Designing a minibinder against very short patch repair endonuclease

The target, very short patch repair endonuclease from Pseudomonadota: MSQIKGRNTKPEVALRKSLWAMGFRHRIKNKLPGKPDFVYPSFKTVVFVDGCFWHRCPEHYQPPRTRAEFWENKISGNVNRDRKNDRLLKEQGWLVIRVWEHEIKESLADCAERLVAILSDRKAKYSPANGL

The starting design, a minibinder of 78 residues: QRRLTRREIIELMLILRRRFRGAKSPRLRVVARIVARLIRYARRNPDPDDDEVFRVAFRAILRLFARFMREEERERRR

Predicted structure:
Amino acid sequence: MSQIKGRNTKPEVALRKSLWAMGFRHRIKNKLPGKPDFVYPSFKTVVFVDGCFWHRCPEHYQPPRTRAEFWENKISGNVNRDRKNDRLLKEQGWLVIRVWEHEIKESLADCAERLVAILSDRKAKYSPANGL
Amino acid sequence: QRRLTRREIIELMLILRRRFRGAKSPRLRVVARIVARLIRYARRNPDPDDDEVFRVAFRAILRLFARFMREEERERRR
Repeated sequence: MSQIKGRNTKPEVALRKSLWAMGFRHRIKNKLPGKPDFVYPSFKTVVFVDGCFWHRCPEHYQPPRTRAEFWENKISGNVNRDRKNDRLLKEQGWLVIRVWEHEIKESLADCAERLVAILSDRKAKYSPANGL
Repeated sequence: QRRLTRREIIELMLILRRRFRGAKSPRLRVVARIVARLIRYARRNPDPDDDEVFRVAFRAILRLFARFMREEERERRR
């Protein structure tokens, strides 16, 4: 109940498949904080695909009509957990990328371009010997 | 206009790769590597259900290329 996020959603799959075709080969299975939707272990980068409802997207958040107090507490818990997990991952040296599901639905190509630029730059600059 | 076929995308990527042969710019070398990997992936994965994946990837590469070309031109002009 503490983590209500869609894994392997159609927008998420389309994004990571496009990146894979361009040479960025991901892993899905991981035990990292927050269980990122896909990861690039070789240059310590994680990607979360956030659903607009569960992560309080500024553009698309609509509070439920019934039991609003319950759902607001649950959504607030998700946002706080996201912040904690981001901090934990960053402290461990991971680059954290978050993409809204609506951004992918609006333009997969824009998301893919943005992530290719970020991933290419990270991969070029990342050195395990630079571990501090 | 109609959407590009897989074959047309591969042909355009081959043209793009030739234009980058011997490129010295680090940014253009990144594009060249991505184009080469996309060609290899497209040839190894002939499933027509993946055609949209290739169209998306091709569009993203073209946008990245256009951005890098503008950045290269801006740097040359100082």

The site on the target consists of a helical stretch from K17 to M22, the loop residues G23 and F24, and a second helical stretch from L108 to A124. The binder faces it with helices 2 and 3. All structures and binding outcomes here are computed predictions, and none has been measured. Each variant is made from the running best, initially the starting design, and compared with it.

Variant 1. Binder R37, in helix 2, lies against target G23 and hydrogen-bonds to its backbone, close to the like charge of target K123. Is R37->L good or bad for binding?

Result: Bad, by prediction, and R37 stays. The model finds no reliable placement for the binder. Leucine's side chain cannot form a hydrogen bond, so it may be a poor partner for the exposed backbone of this loop.

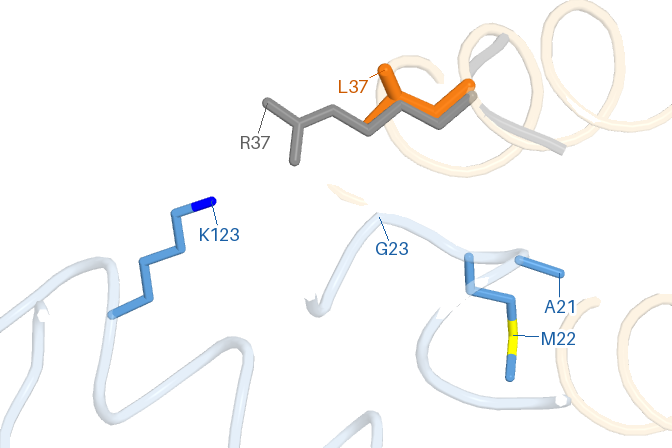
R37->L near target A21, M22, G23 and K123, with the old side chain gray, the new one orange and target residues blue. Here and below, any dashes link polar atoms that lie close in one sampled model; the text goes by what most predictions agree on, which may be fewer bonds.

Variant 2. Binder A57, in helix 3, rests on target M22. If A57->W goes into the binder, is the complex more or less stable?

Result: Far less stable, as modelled, and the change is dropped. No dependable bound arrangement emerges. The likely reason is that an indole ring cannot fit where a methyl group meets the target.

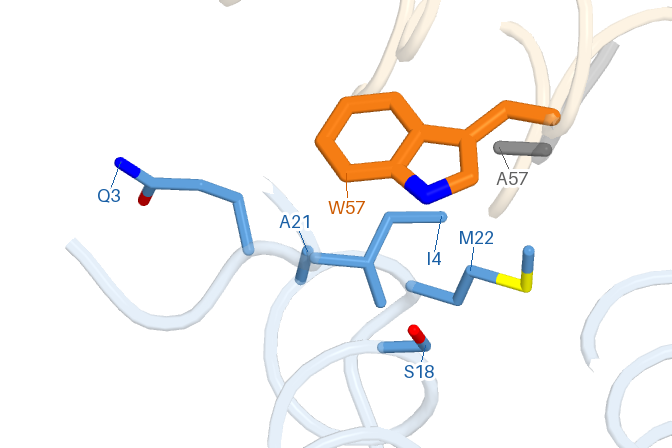
A57->W with target S18, A21 and M22.

Variant 3. Binder L64, in helix 3, only grazes target E113, V116 and A117. Could you please say whether L64->A loses or gains affinity relative to the running best?

Result: It loses a great deal of predicted affinity, and L64 stays. The binder's position becomes uncertain. Light as its contacts look, leucine may fill space at the interface or support the binder's own helices in a way alanine cannot.

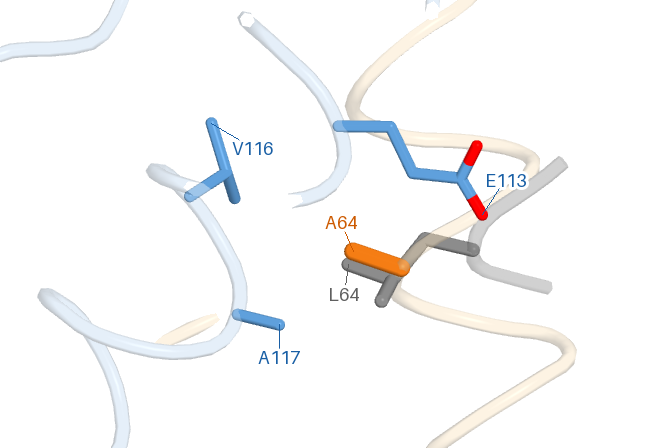
L64->A with target E113, V116 and A117.

Variant 4. Binder R37 bonds to the backbone of target G23, while binder R63, in helix 3, forms a salt bridge with target D110 and leans on target E113. How would you characterise the effect of R37->D/R63->W on binding?

Result: Neutral: predicted binding is about the same, and the running best stands. Binder D37 touches target G23 without the hydrogen bond, and binder W63 lies on target E113 and A117 without the salt bridge. The ring's packing may offset the lost polar bonds, but the two changes cannot be judged separately.

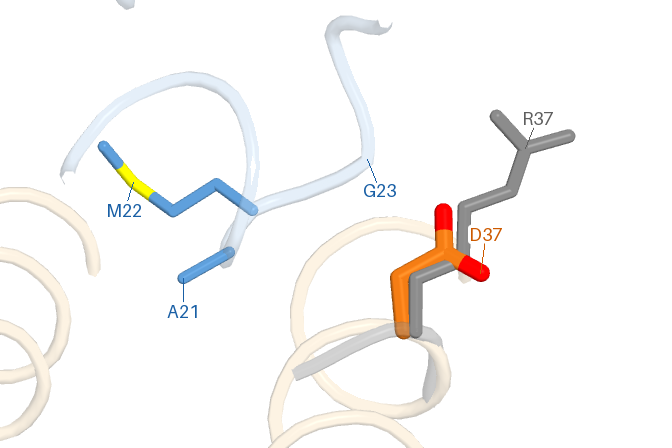
R37->D with target A21, M22 and G23, the old binder overlaid on the new pose.

Variant 5. Binder Y41, in helix 2, covers target W20 and A21, and binder R67, in helix 3, makes a salt bridge with target E113. So, Y41->D/R67->Y: good idea or bad idea for binding?

Result: Bad idea; predicted binding drops sharply, and neither change is kept. The complex cannot be modelled with confidence. Putting a charge against a nonpolar patch and removing a salt bridge could each be costly.

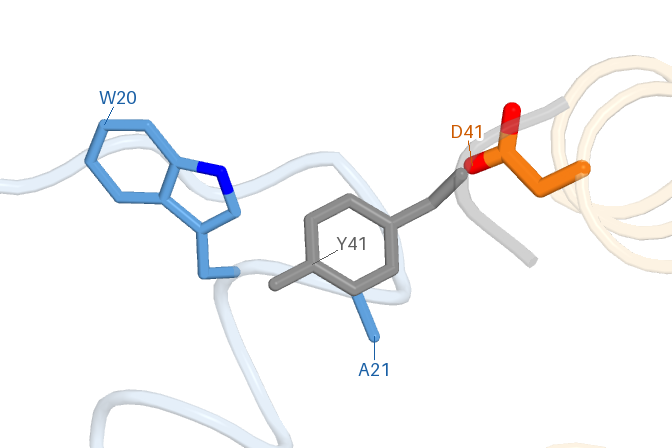
Y41->D with target W20 and A21.

Variant 6. Binder R37 reaches the backbone of target G23 near target K123, and binder Y41 sits on target W20 and A21. Is R37->N/Y41->W good or bad for binding?

Result: Good, by a large predicted margin, and this becomes the running best. Binder N37 hydrogen-bonds to the backbone of target M22 and touches both M22 and G23, while binder W41 rests on target A21. The neutral amide plausibly satisfies the backbone without repelling target K123, and the indole offers a broad nonpolar face. The credit belongs to the pair, since neither change is tested alone.

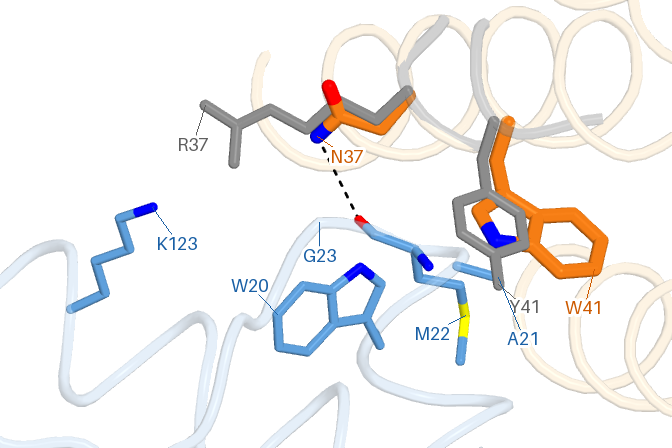
R37->N/Y41->W with target W20, A21, M22, G23 and K123.

Variant 7. Binder I61, in helix 3, contacts target M22. If I61->L goes in, is the complex more or less stable?

Result: About equally stable in the prediction, so I61 stays. Leucine makes no lasting contact with the target. Binder I34 also parts from target F24, binder V56 parts from target A109, and binder D50 loses its salt bridge with target K17. The contacts do not explain why these losses cost so little.

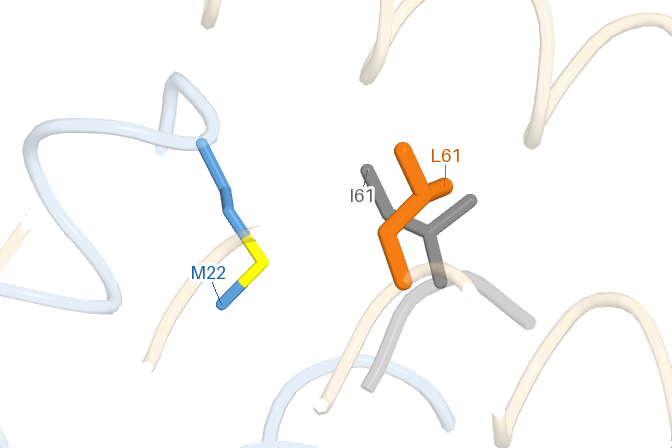
I61->L with target M22.

Variant 8. Binder V30, in helix 2, just brushes target S120. Would you kindly say whether V30->R loses or gains affinity relative to the running best?

Result: It gains predicted affinity, and R30 joins N37 and W41 in the running best. The arginine hydrogen-bonds to target S120 and lies along target A124, so its length and polar tip probably engage surface that valine cannot reach. Binder R63 also picks up target A109. The gain comes even though binder D50 loses its salt bridge with target K17, and binder V56 and A60 lose touch with target A109 and M22, respectively.

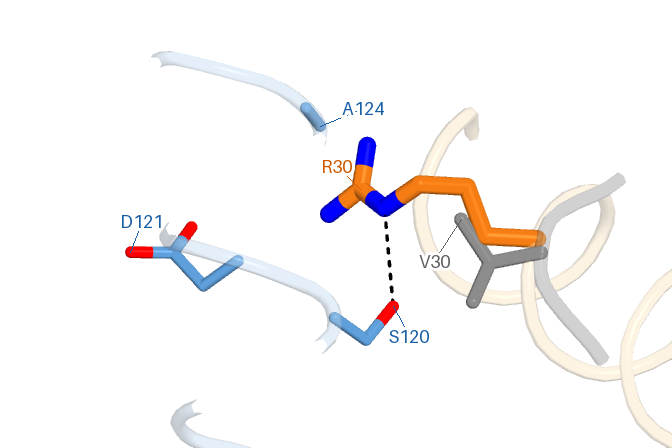
V30->R with target S120, D121 and A124.

Variant 9. Binder A66, in helix 3, has no regular contact with the target. How would you characterise the effect of A66->Q?

Result: Unfavourable: predicted binding suffers, and A66 stays. Glutamine does not engage the target either, while binder R44 comes near the like charge of target R25. The contacts give no clear cause, though alanine's strong preference for helices may matter.

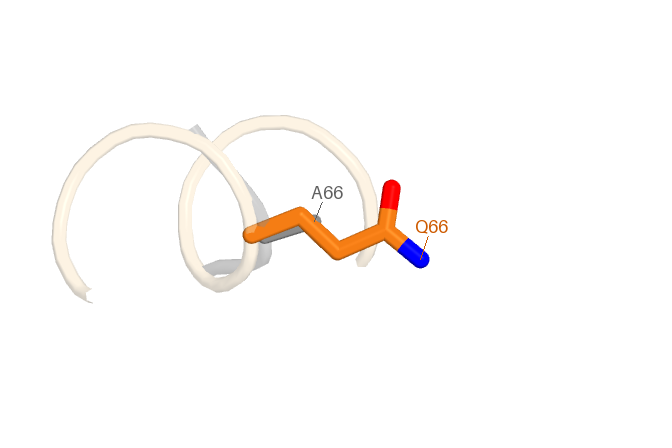
A66->Q, with no target residue close enough to draw.

Variant 10. Binder K24 lies in a loop and binder A32 in helix 2, and neither holds on to the target. K24->E/A32->L: good idea or bad idea?

Result: Bad idea; computed binding falls steeply, and both changes are discarded. The new residues also lack lasting target contacts, yet binder R63 leaves target A109 and binder R67 loses its salt bridge with target E113. The effect seems indirect, with either the charge reversal or the added bulk perhaps shifting the binder's helices.

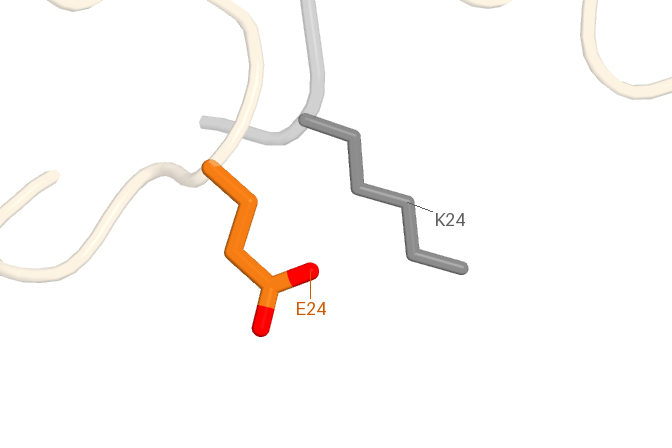
Binder K24->E, with no target residue near enough to show.

Variant 11. Binder L14, in helix 1, makes no consistent target contact, and binder V53, in helix 3, touches target K17. Is L14->E/V53->I good or bad for binding?

Result: Bad, by a large predicted margin, and neither is kept. Binder I53 spreads over target A14, K17 and S18, binder A60 regains target M22, and binder R44 nears the like-charged target R25. More packing thus accompanies a poorer outcome. Glutamate may unsettle the binder's fold where leucine supports it, but the isoleucine may share the blame.

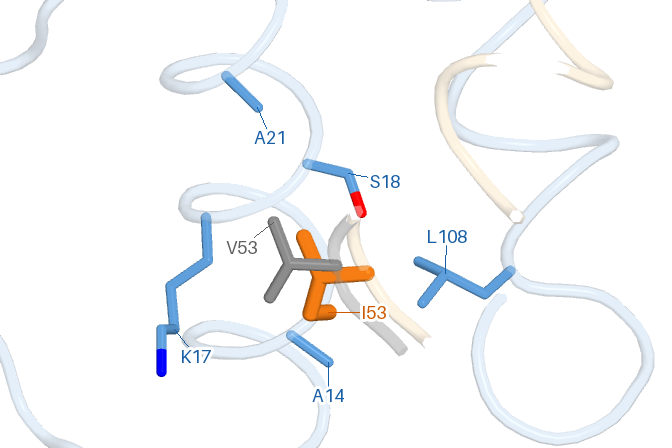
V53->I with target A14, K17, S18, A21 and L108.

Variant 12. Binder E75, near the end of helix 3, does not engage the target. If E75->R goes in, is the complex more or less stable?

Result: About equally stable, as computed, and E75 stays. Arginine finds no lasting partner on the target, which probably explains why either charge is tolerated. Binder R44 again approaches target R25, suggesting that this approach alone need not be costly.

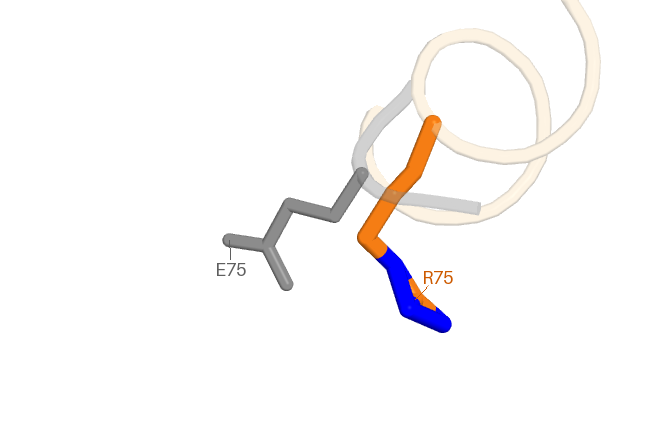
E75->R, with no target residue within drawing distance.

Variant 13. Binder A57 sets its methyl group against target M22. Could you please say whether A57->F loses or gains affinity relative to the running best?

Result: It loses predicted affinity heavily, and A57 stays. As with tryptophan, there is no trustworthy model of the complex. Both aromatic replacements point to a space too tight for a ring.

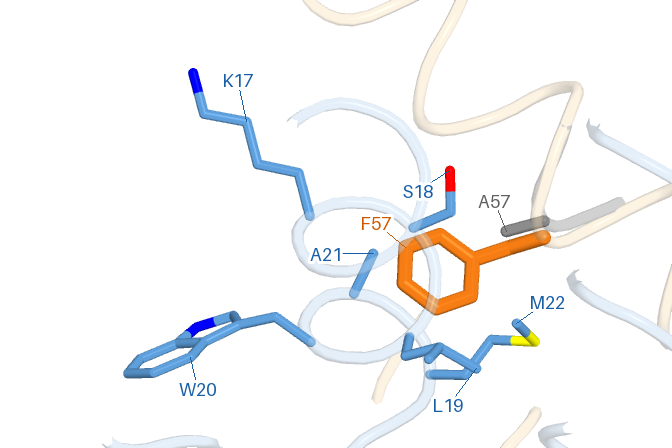
A57->F overlaid on the earlier design's pose, with target K17 through M22.

Variant 14. Binder D49, in helix 3, has no regular target partner, and binder V53 rests on target K17. How would you characterise the effect of D49->E/V53->I?

Result: Unfavourable: modelled binding suffers, and the running best stands. Binder E49 finds no partner either, and binder I53 simply keeps target K17. Binder R59 replaces R63 against target A109, and binder A60 regains target M22. Both variants containing I53 fare worse, which casts suspicion on its extra bulk, but each carries a second change.

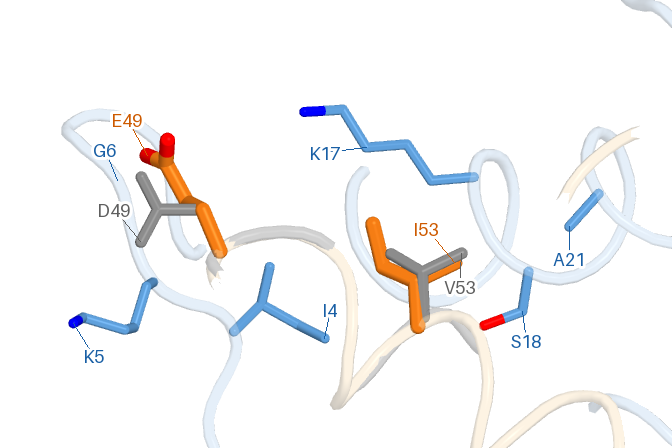
D49->E/V53->I with target I4, K5, G6, K17, S18 and A21.

Variant 15. Binder I34, in helix 2, nestles against target M22 and F24. So, I34->L: good idea or bad idea?

Result: Bad idea; expected binding drops, and I34 stays. Leucine keeps target F24 but trades target M22 for V116. Binder R30 loses its hold on target S120 and A124, and binder R63 leaves target A109. Moving the side chain's branch point seems to alter how helix 2 sits, with consequences a turn away.

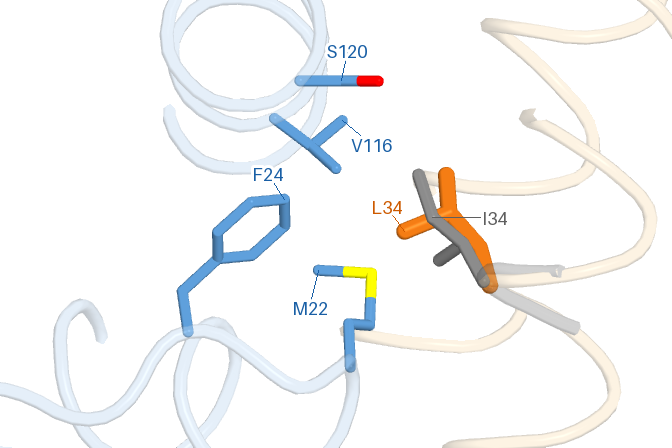
I34->L with target M22, F24, V116 and S120.

Variant 16. Binder A60, in helix 3, lies against target A112 and E113. Is A60->I good or bad for binding?

Result: Bad, with a large predicted loss, and A60 stays. The binder can no longer be placed reliably. A larger, branched side chain probably holds the two helices apart.

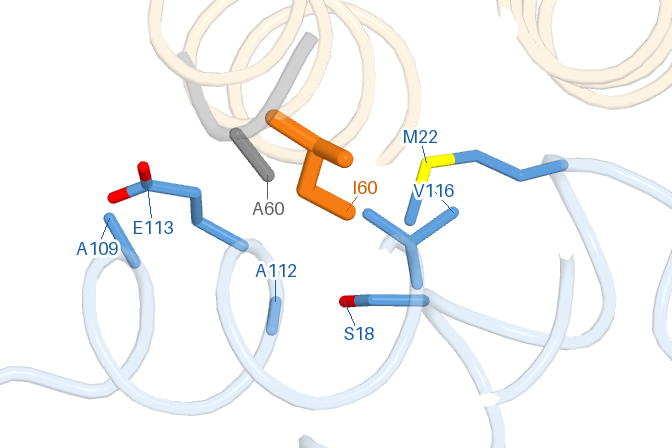
A60->I overlaid on the earlier design's pose, with target M22, A109, A112, E113 and V116.

The best design overall is variant 8, which carries V30->R/R37->N/Y41->W and is predicted to bind far better than the start, with a confidently modelled interface.

Its sequence: QRRLTRREIIELMLILRRRFRGAKSPRLRRVARIVANLIRWARRNPDPDDDEVFRVAFRAILRLFARFMREEERERRR

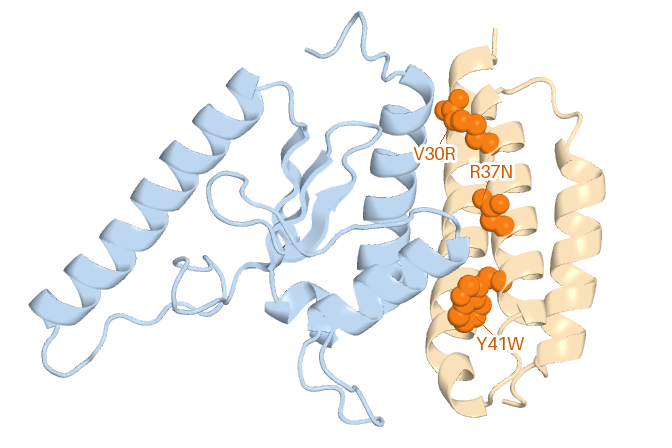
The whole final complex, with the target pale blue, the binder pale orange and the changed side chains R30, N37 and W41 as orange spheres.

Against this target, the predictions favor a closely fitted nonpolar centre around target A21, M22 and F24, supplied by binder I34, L38, A57 and I61. Binder V53 and V56 extend it to target K17 and L108, and binder A60 and L64 carry it along the target helix from A112 to A117. They favor alanine at binder positions 57 and 60, isoleucine over leucine at 34, and leucine over alanine at 64, while 61 accepts either isoleucine or leucine.

Around that centre, they favor a long hydrogen-bond donor at binder position 30 to reach target S120, and a neutral amide at 37 for the backbone of target M22, paired with tryptophan at 41 over target A21. Binder R63 and R67 complement the acidic target residues D110 and E113, although tryptophan at 63 is tolerated alongside aspartate at 37.

The predictions argue against bulky side chains at binder positions 57 and 60, leucine at 37, and giving up the ring at 41 together with the charge at 67. They also favor caution at binder positions such as 14, 24, 32 and 66, where a change may weaken the modelled complex without ever contacting the target.